Student: The target is an AsnC-family transcriptional regulator from Alteromonadales, possibly just one domain: MAKKHIKLDRMNRRILSELQSNARISNHDLSEIIGLSPSACLQRVKALEDAGFIIGYTMVTNVDKLCINVKAYAHFTLKSNTYEHCAVFEKGIRKYIEVVDCMKVNGSINYIAFMMCSTIEDFNRVCNDMMQGALGIEKITSHFVLDTAKWFGGYPLETLEWKAQEE

The starting antibody Fv is: VH: EVQLVESGGGLVQPGGSLRLSCAASGFTLSDYWMHWVRQAPGKGLEWVASINPKHDIISYADSVKGRFTISADTSKNTAYLQMNSLRAEDTAVYYCARSSIIQEDGQYYMAILYWGQGTLVTVSS VL: DIQMTQSPSSLSASVGDRVTITCRASQSIGSYLAWYQQKPGSAPSLLIYSASFLQSGVPSRFSGSRSGTDFTLTISSLQPEDFATYYCQQSYTTYIYTFGQGTKVEIK

Computed backbone of the complex, before any changes:
Amino acid sequence: MAKKHIKLDRMNRRILSELQSNARISNHDLSEIIGLSPSACLQRVKALEDAGFIIGYTMVTNVDKLCINVKAYAHFTLKSNTYEHCAVFEKGIRKYIEVVDCMKVNGSINYIAFMMCSTIEDFNRVCNDMMQGALGIEKITSHFVLDTAKWFGGYPLETLEWKAQEE
Amino acid sequence: EVQLVESGGGLVQPGGSLRLSCAASGFTLSDYWMHWVRQAPGKGLEWVASINPKHDIISYADSVKGRFTISADTSKNTAYLQMNSLRAEDTAVYYCARSSIIQEDGQYYMAILYWGQGTLVTVSS
Amino acid sequence: DIQMTQSPSSLSASVGDRVTITCRASQSIGSYLAWYQQKPGSAPSLLIYSASFLQSGVPSRFSGSRSGTDFTLTISSLQPEDFATYYCQQSYTTYIYTFGQGTKVEIK
């Protein structure tokens, strides 16, 4: 729980990029790729976790092989976009397990959510419940996913600008 | 199909009370917004009260707050409007209505879609 | 509180006429407005929801539009069955519903 000051030097940045590509990589293989001793590599990974730069690990399932499912992006337009109305919506939307993520956006709509249900009937039932609740929704526009052209493969850390370290 | 049948209207003296009923069939009443809308003779429509039992939400028009109570009995699939301290200006046909979600091209909208035929309440000496 | 002002309060028209009814909201309500038709002795029926979308079974001669806080119901060619009273209704304020005063369309 104690946070440690560590530097995001070139080796730590490479460690983060490699772990994002393969979280099950052995410490031995990782240390060889980075050019560190196994003990130094292990200590760096632990320090990155302890400092909160690595917040967790998760596996990604092939839901299409496992479950009958419908995927959709739902666009939410609220009756008002004041701070108070947005807070009510955000609190309420978290109650829906079918909402996988939900992001506040600029423009003509206010939120985009990725939703997953077993059937189109189930999706409609969830949207109907949202419309009837106290979320302040003016309308929902749904866009069903026909195919996944590119799967999430991690963030593009190599092309992003890294934040300056505090001394 | 969806049907709403109002009852309980009649003649009552000022200061009296009446209870209106809206018997619903073809749907589970507790899953939907239910409304009372009234229309005085020769006048326009006036919203009175609304209830959503599933979400525990009740709302009233200012003209009836403190005098009218909307409720629902899910076991009887019936909504009610208890009207107390009645006044001459409460004389109207009272409609029960239900909202529906209307879905078009992946878009979801809500509007009051189903209406009963109304029950007349006359408040007169 | 949101007030809905309809104009005109009544009008006389002949079969085949183009009829326009306006409804003005006292503040911005987005597109959260519906139009209802009511014939004498009957309950209202929904014509248009969300300012401009026709309810199922409503003839295409009916249309709705919005310009800011002004909403318009148009009947492009009036038919005998269209002689009725028309109401706009807002539901922008959460759980509060407000009807306009109504516009009676009568045969000339």

Where do they meet?

Tutor: All structures and binding effects here are predictions from modelled interfaces, not measurements. H: and L: mark the antibody's heavy and light chains, each numbered sequentially; unprefixed residues are the target's. CDR-H3 lies against a helix spanning F123 to Q132 and a strand spanning E138 to H143. CDR-H1 and CDR-H2 meet Q132 and D129, while the light chain reaches K79, A134 and E138.

Student: Could H:I101V weaken the interaction?

Tutor: Unlikely; it should strengthen it. This CDR-H3 position rests against N128, M131 and Q132 with either residue, so the contacts don't explain the gain. The mutant becomes the baseline.

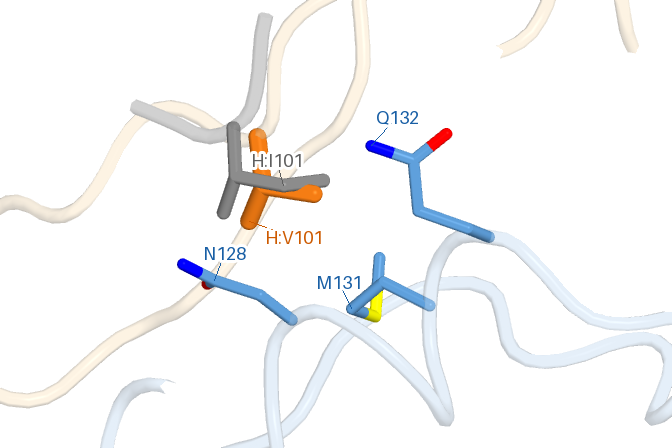
H:I101V beside N128, M131 and Q132, with the old side chain gray, the new one orange and target residues blue. The close-ups each come from a single predicted structure, whose polar contacts are dashed; some don't hold up in repeat predictions, and the text doesn't count them.

Student: I only have budget for improvements. Does L:T94D qualify?

Tutor: It doesn't; predicted binding is flat. Threonine has no lasting contact from this spot in CDR-L3, whereas aspartate forms a salt bridge with K79. The cost of stripping water from both charges may offset their attraction. The baseline stays.

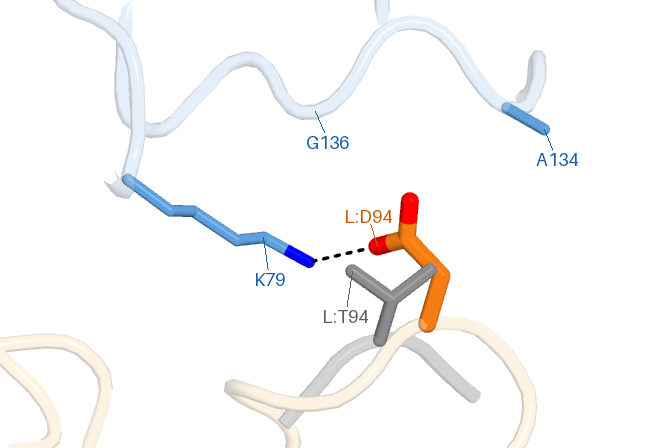
L:T94D with K79, A134 and G136.

Student: Can H:Q107D/L:Y32S be regarded as beneficial?

Tutor: Yes, the predicted benefit is large, and this becomes the baseline. H:Q107 leans on T141; aspartate hydrogen-bonds to it and lies against K139, whose positive charge may suit it. In CDR-L1, serine replaces tyrosine's packing against K79 and E138 with a hydrogen bond to E138, which L:S50 now bonds too. Neither edit can take sole credit.

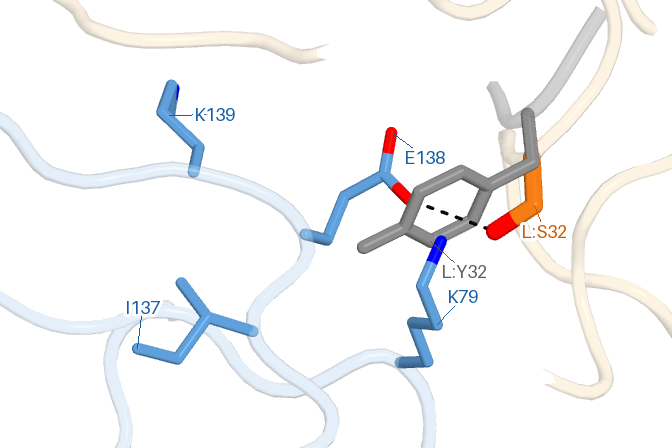
L:Y32S with K79, E138 and K139.

Student: Is binding impaired by L:S91T/L:Y92R?

Tutor: Yes, in the prediction, so the baseline stands. Threonine retains the backbone hydrogen bond to K79. Arginine, like tyrosine, lies against K79 and S80, and adds a bond to K79's backbone. Positive charge beside a lysine may be unwelcome, but the edits aren't separated.

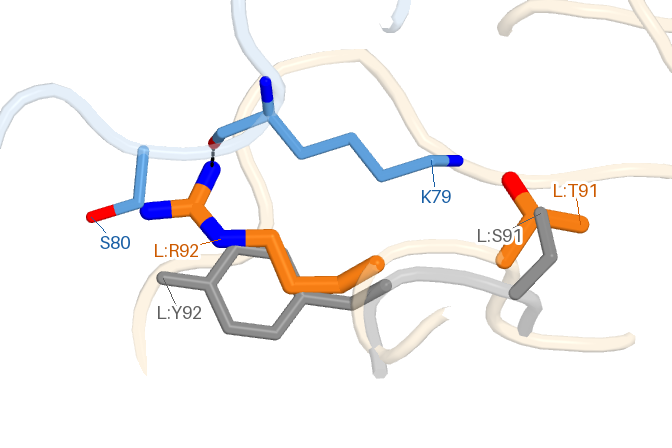
L:S91T/L:Y92R with K79 and S80.

Student: What does H:G106P do to the strength of the complex?

Tutor: It is predicted to weaken it severely, leaving no reliable pose. Glycine pairs its backbone with S142 on the target strand. Proline lacks an amide hydrogen and restricts the backbone, which probably disrupts that pairing. The edit is dropped.

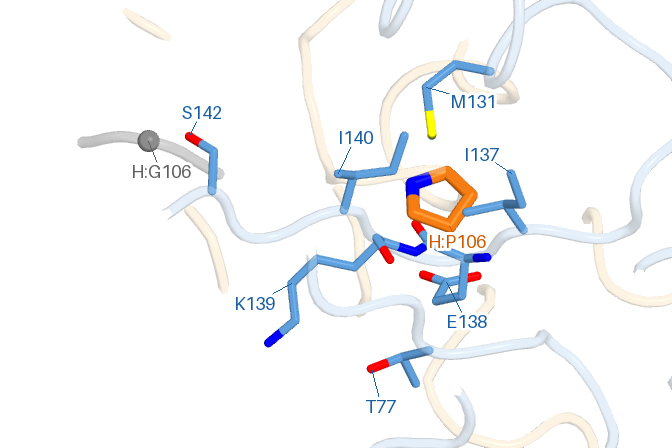
H:G106P overlaid on the baseline pose, near K139, I140 and S142.

Student: What is the expected outcome of H:D107Y relative to the baseline?

Tutor: Likely impaired, so aspartate stays. Tyrosine touches K139 and T141 but loses the hydrogen bond to T141 and the negative charge. Polar complementarity seems to matter more here than bulk.

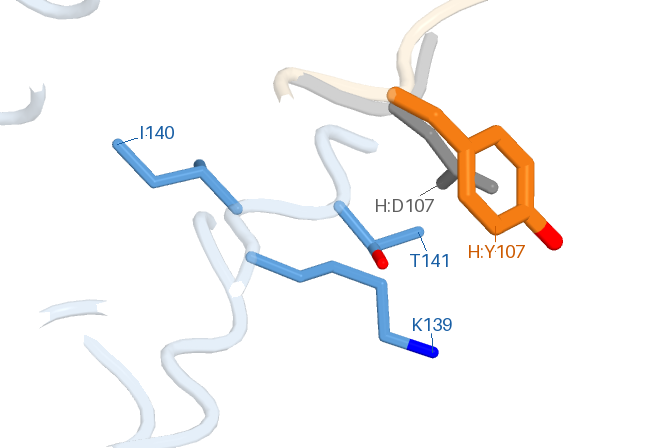
H:D107Y with K139, I140 and T141.

Student: Could H:D107L/H:Y108K/H:M110Y weaken the interaction?

Tutor: Yes, it likely weakens it greatly, and it is set aside. Leucine loses the T141 hydrogen bond and the K139 contact. H:Y108 nestles among F123, N124, C127, M131 and I140; lysine keeps the hydrogen bonds to N124 and the I140 backbone but packs only against C127. H:Y110 meets M131 and Q132, as methionine does. Losing the ring from that largely hydrophobic patch is plausibly costly, though blame may be shared.

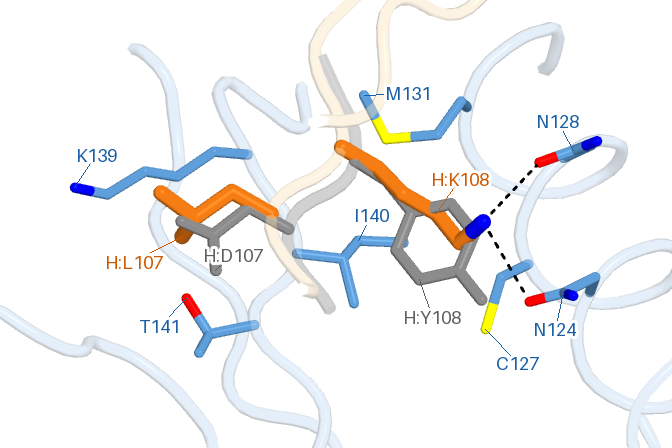
H:D107L/H:Y108K with N124, C127, M131, I140 and T141.

Student: Does H:M110Y alone earn a place in my budget?

Tutor: It doesn't; predicted binding goes down, so the baseline holds. Tyrosine still meets M131 and Q132, but H:H55 and H:V101 lose their packing against Q132. The larger ring may crowd this stretch of helix.

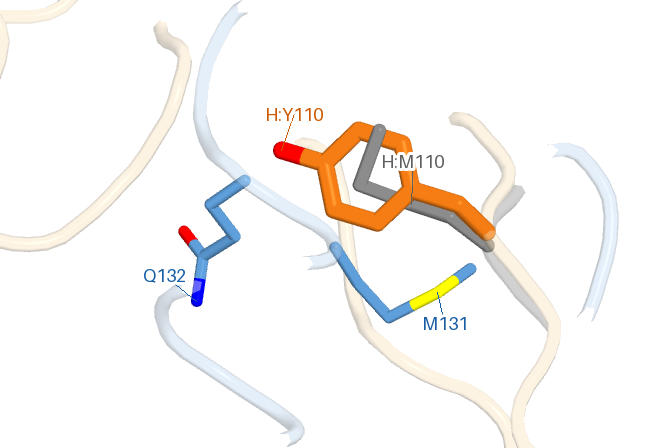
H:M110Y with M131 and Q132.

Student: Would H:W33L/L:S32Q benefit engagement of the target?

Tutor: No, it looks inconsequential in the model and isn't kept. Leucine loses tryptophan's packing against Q132 but hydrogen-bonds to it through the backbone, and H:Y32 gains contact there. Glutamine lies against K79 and E138, while the bonds from L:S32 and L:S50 to E138 disappear. Gains and losses may cancel.

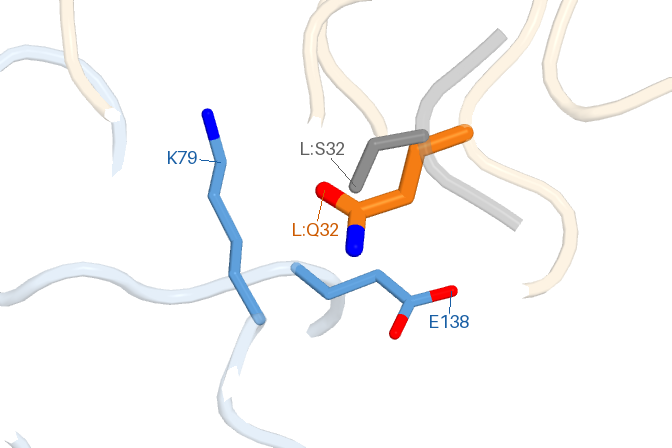
L:S32Q with K79 and E138.

Student: Does H:G106D/H:M110K/L:Y92F impair binding?

Tutor: Yes, heavily by prediction, and the baseline remains. No dependable pose emerges, so the new contacts are unknown. The edits put charges where the baseline pairs with S142 and packs against M131, and remove a hydroxyl near K79 and S80. Lysine beside hydrophobic M131 is one suspect, but nothing isolates it.

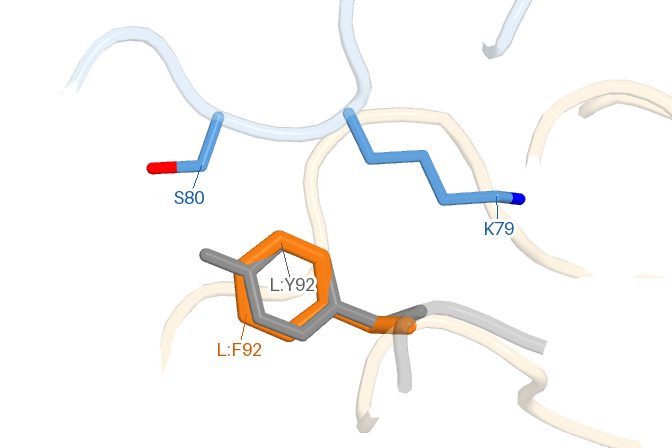
L:Y92F overlaid on the baseline pose, beside K79 and S80.

Student: How does H:K54R/H:G106L affect the strength of the complex?

Tutor: Nothing notable is predicted, so neither edit is adopted. Arginine preserves CDR-H2's salt bridge with D129. Leucine keeps the backbone bonds to S142 and reaches F144, while H:Q103 loses its bond to N124. Position H:106 evidently has room for a side chain.

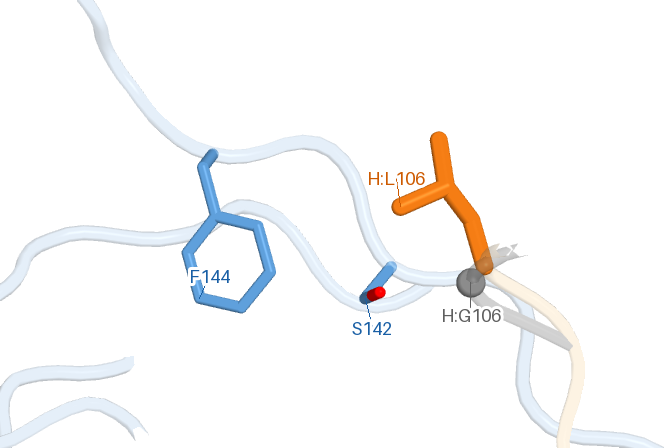
H:G106L with S142 and F144.

Student: What should I expect from H:Y108N/L:S31D/L:S32R against the baseline?

Tutor: Likely much weaker binding, with no trustworthy pose, so it is discarded. Asparagine probably cannot fill the tyrosine's patch between helix and strand. Arginine replaces a serine bonded to E138, and aspartate brings like charge to a position grazing that glutamate. Any of these could contribute.

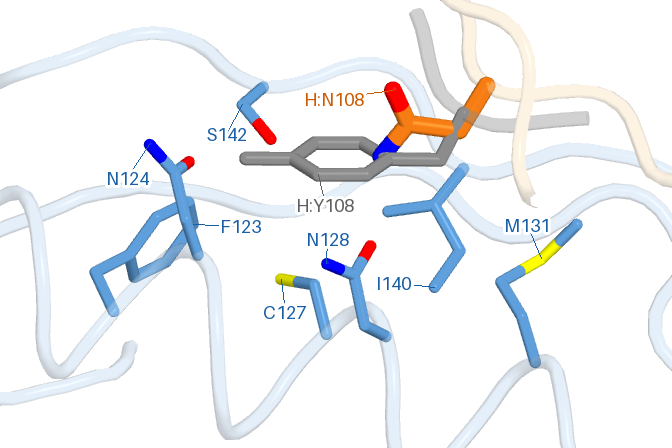
H:Y108N with F123, N124, C127, M131 and I140.

Student: Could H:G106Q/H:M110L/L:T94D weaken the interaction?

Tutor: Unlikely; it should strengthen it, and it becomes the baseline. Glutamine retains the S142 pairing and adds hydrogen bonds to H143 and the S142 backbone. Leucine takes over methionine's contacts with M131 and Q132. Where threonine only brushes K79 and G136, aspartate forms the K79 salt bridge, touches A134 and bonds to the backbone of L135 and G136. Since L:T94D alone is neutral on an earlier baseline, the credit belongs to the combination.

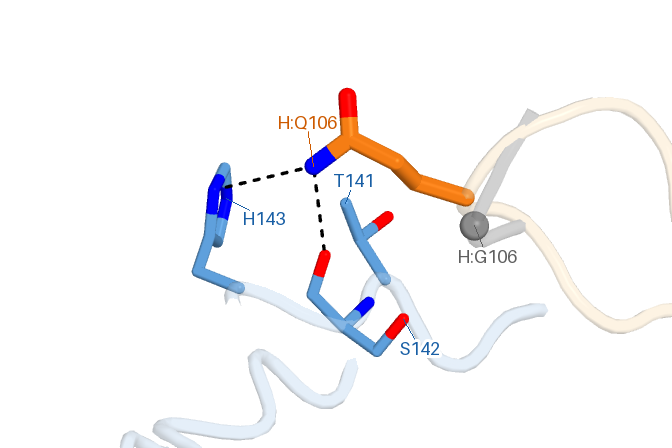
H:G106Q with T141, S142 and H143.

Student: Does H:Y109G/L:S31H qualify for my budget?

Tutor: It doesn't; predicted binding falls sharply, no convincing pose remains, and the baseline stands. Glycine removes the ring lying against K139 and may loosen CDR-H3. Histidine adds bulk where serine scarcely reaches E138. Their effects can't be separated.

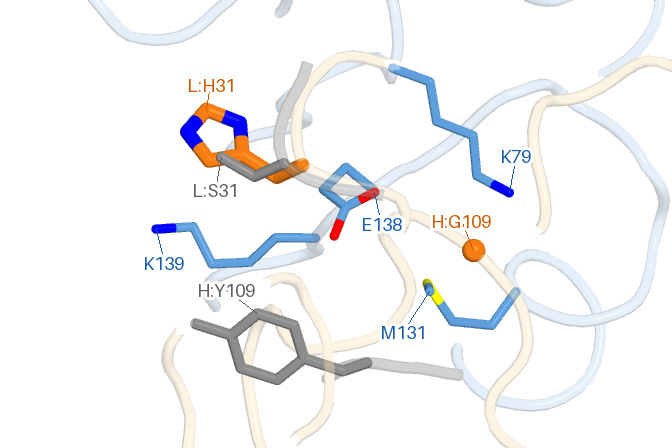
H:Y109G/L:S31H overlaid on the baseline pose, near K79, E138 and K139.

Student: Which design comes out best overall?

Tutor: The one carrying H:I101V/H:G106Q/H:Q107D/H:M110L/L:Y32S/L:T94D, predicted to bind far better than the start, with a confidently modelled interface: VH: EVQLVESGGGLVQPGGSLRLSCAASGFTLSDYWMHWVRQAPGKGLEWVASINPKHDIISYADSVKGRFTISADTSKNTAYLQMNSLRAEDTAVYYCARSSVIQEDQDYYLAILYWGQGTLVTVSS VL: DIQMTQSPSSLSASVGDRVTITCRASQSIGSSLAWYQQKPGSAPSLLIYSASFLQSGVPSRFSGSRSGTDFTLTISSLQPEDFATYYCQQSYTDYIYTFGQGTKVEIK

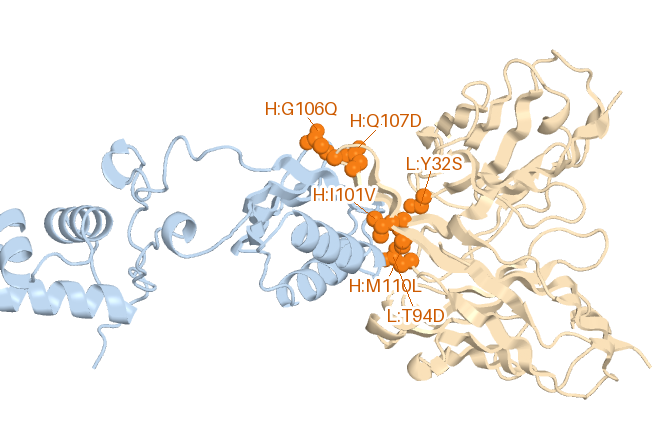
The final complex, with the target pale blue, the binder pale orange and changed side chains as orange spheres.

Student: What does this target want from a binder?

Tutor: The predictions favor a CDR-H3 that pairs with the strand and packs against the helix. That means H:106 able to bond with S142 through its backbone, with glutamine also reaching H143; aspartate at H:107 beside K139 and T141; and moderate aliphatic residues at H:101 and H:110 against M131 and Q132. They also favor keeping H:Y108 in the hydrophobic patch and H:Y109 against K139, though both are only altered alongside other edits.

Around that core, the best model has a positive H:54 facing D129, serines at L:32 and L:50 bonding to E138, and L:Y92 and L:D94 beside K79. The predictions argue against proline at H:106 and tyrosine at H:107 or H:110 and, less certainly, against positive charge at L:92, H:108 or H:110.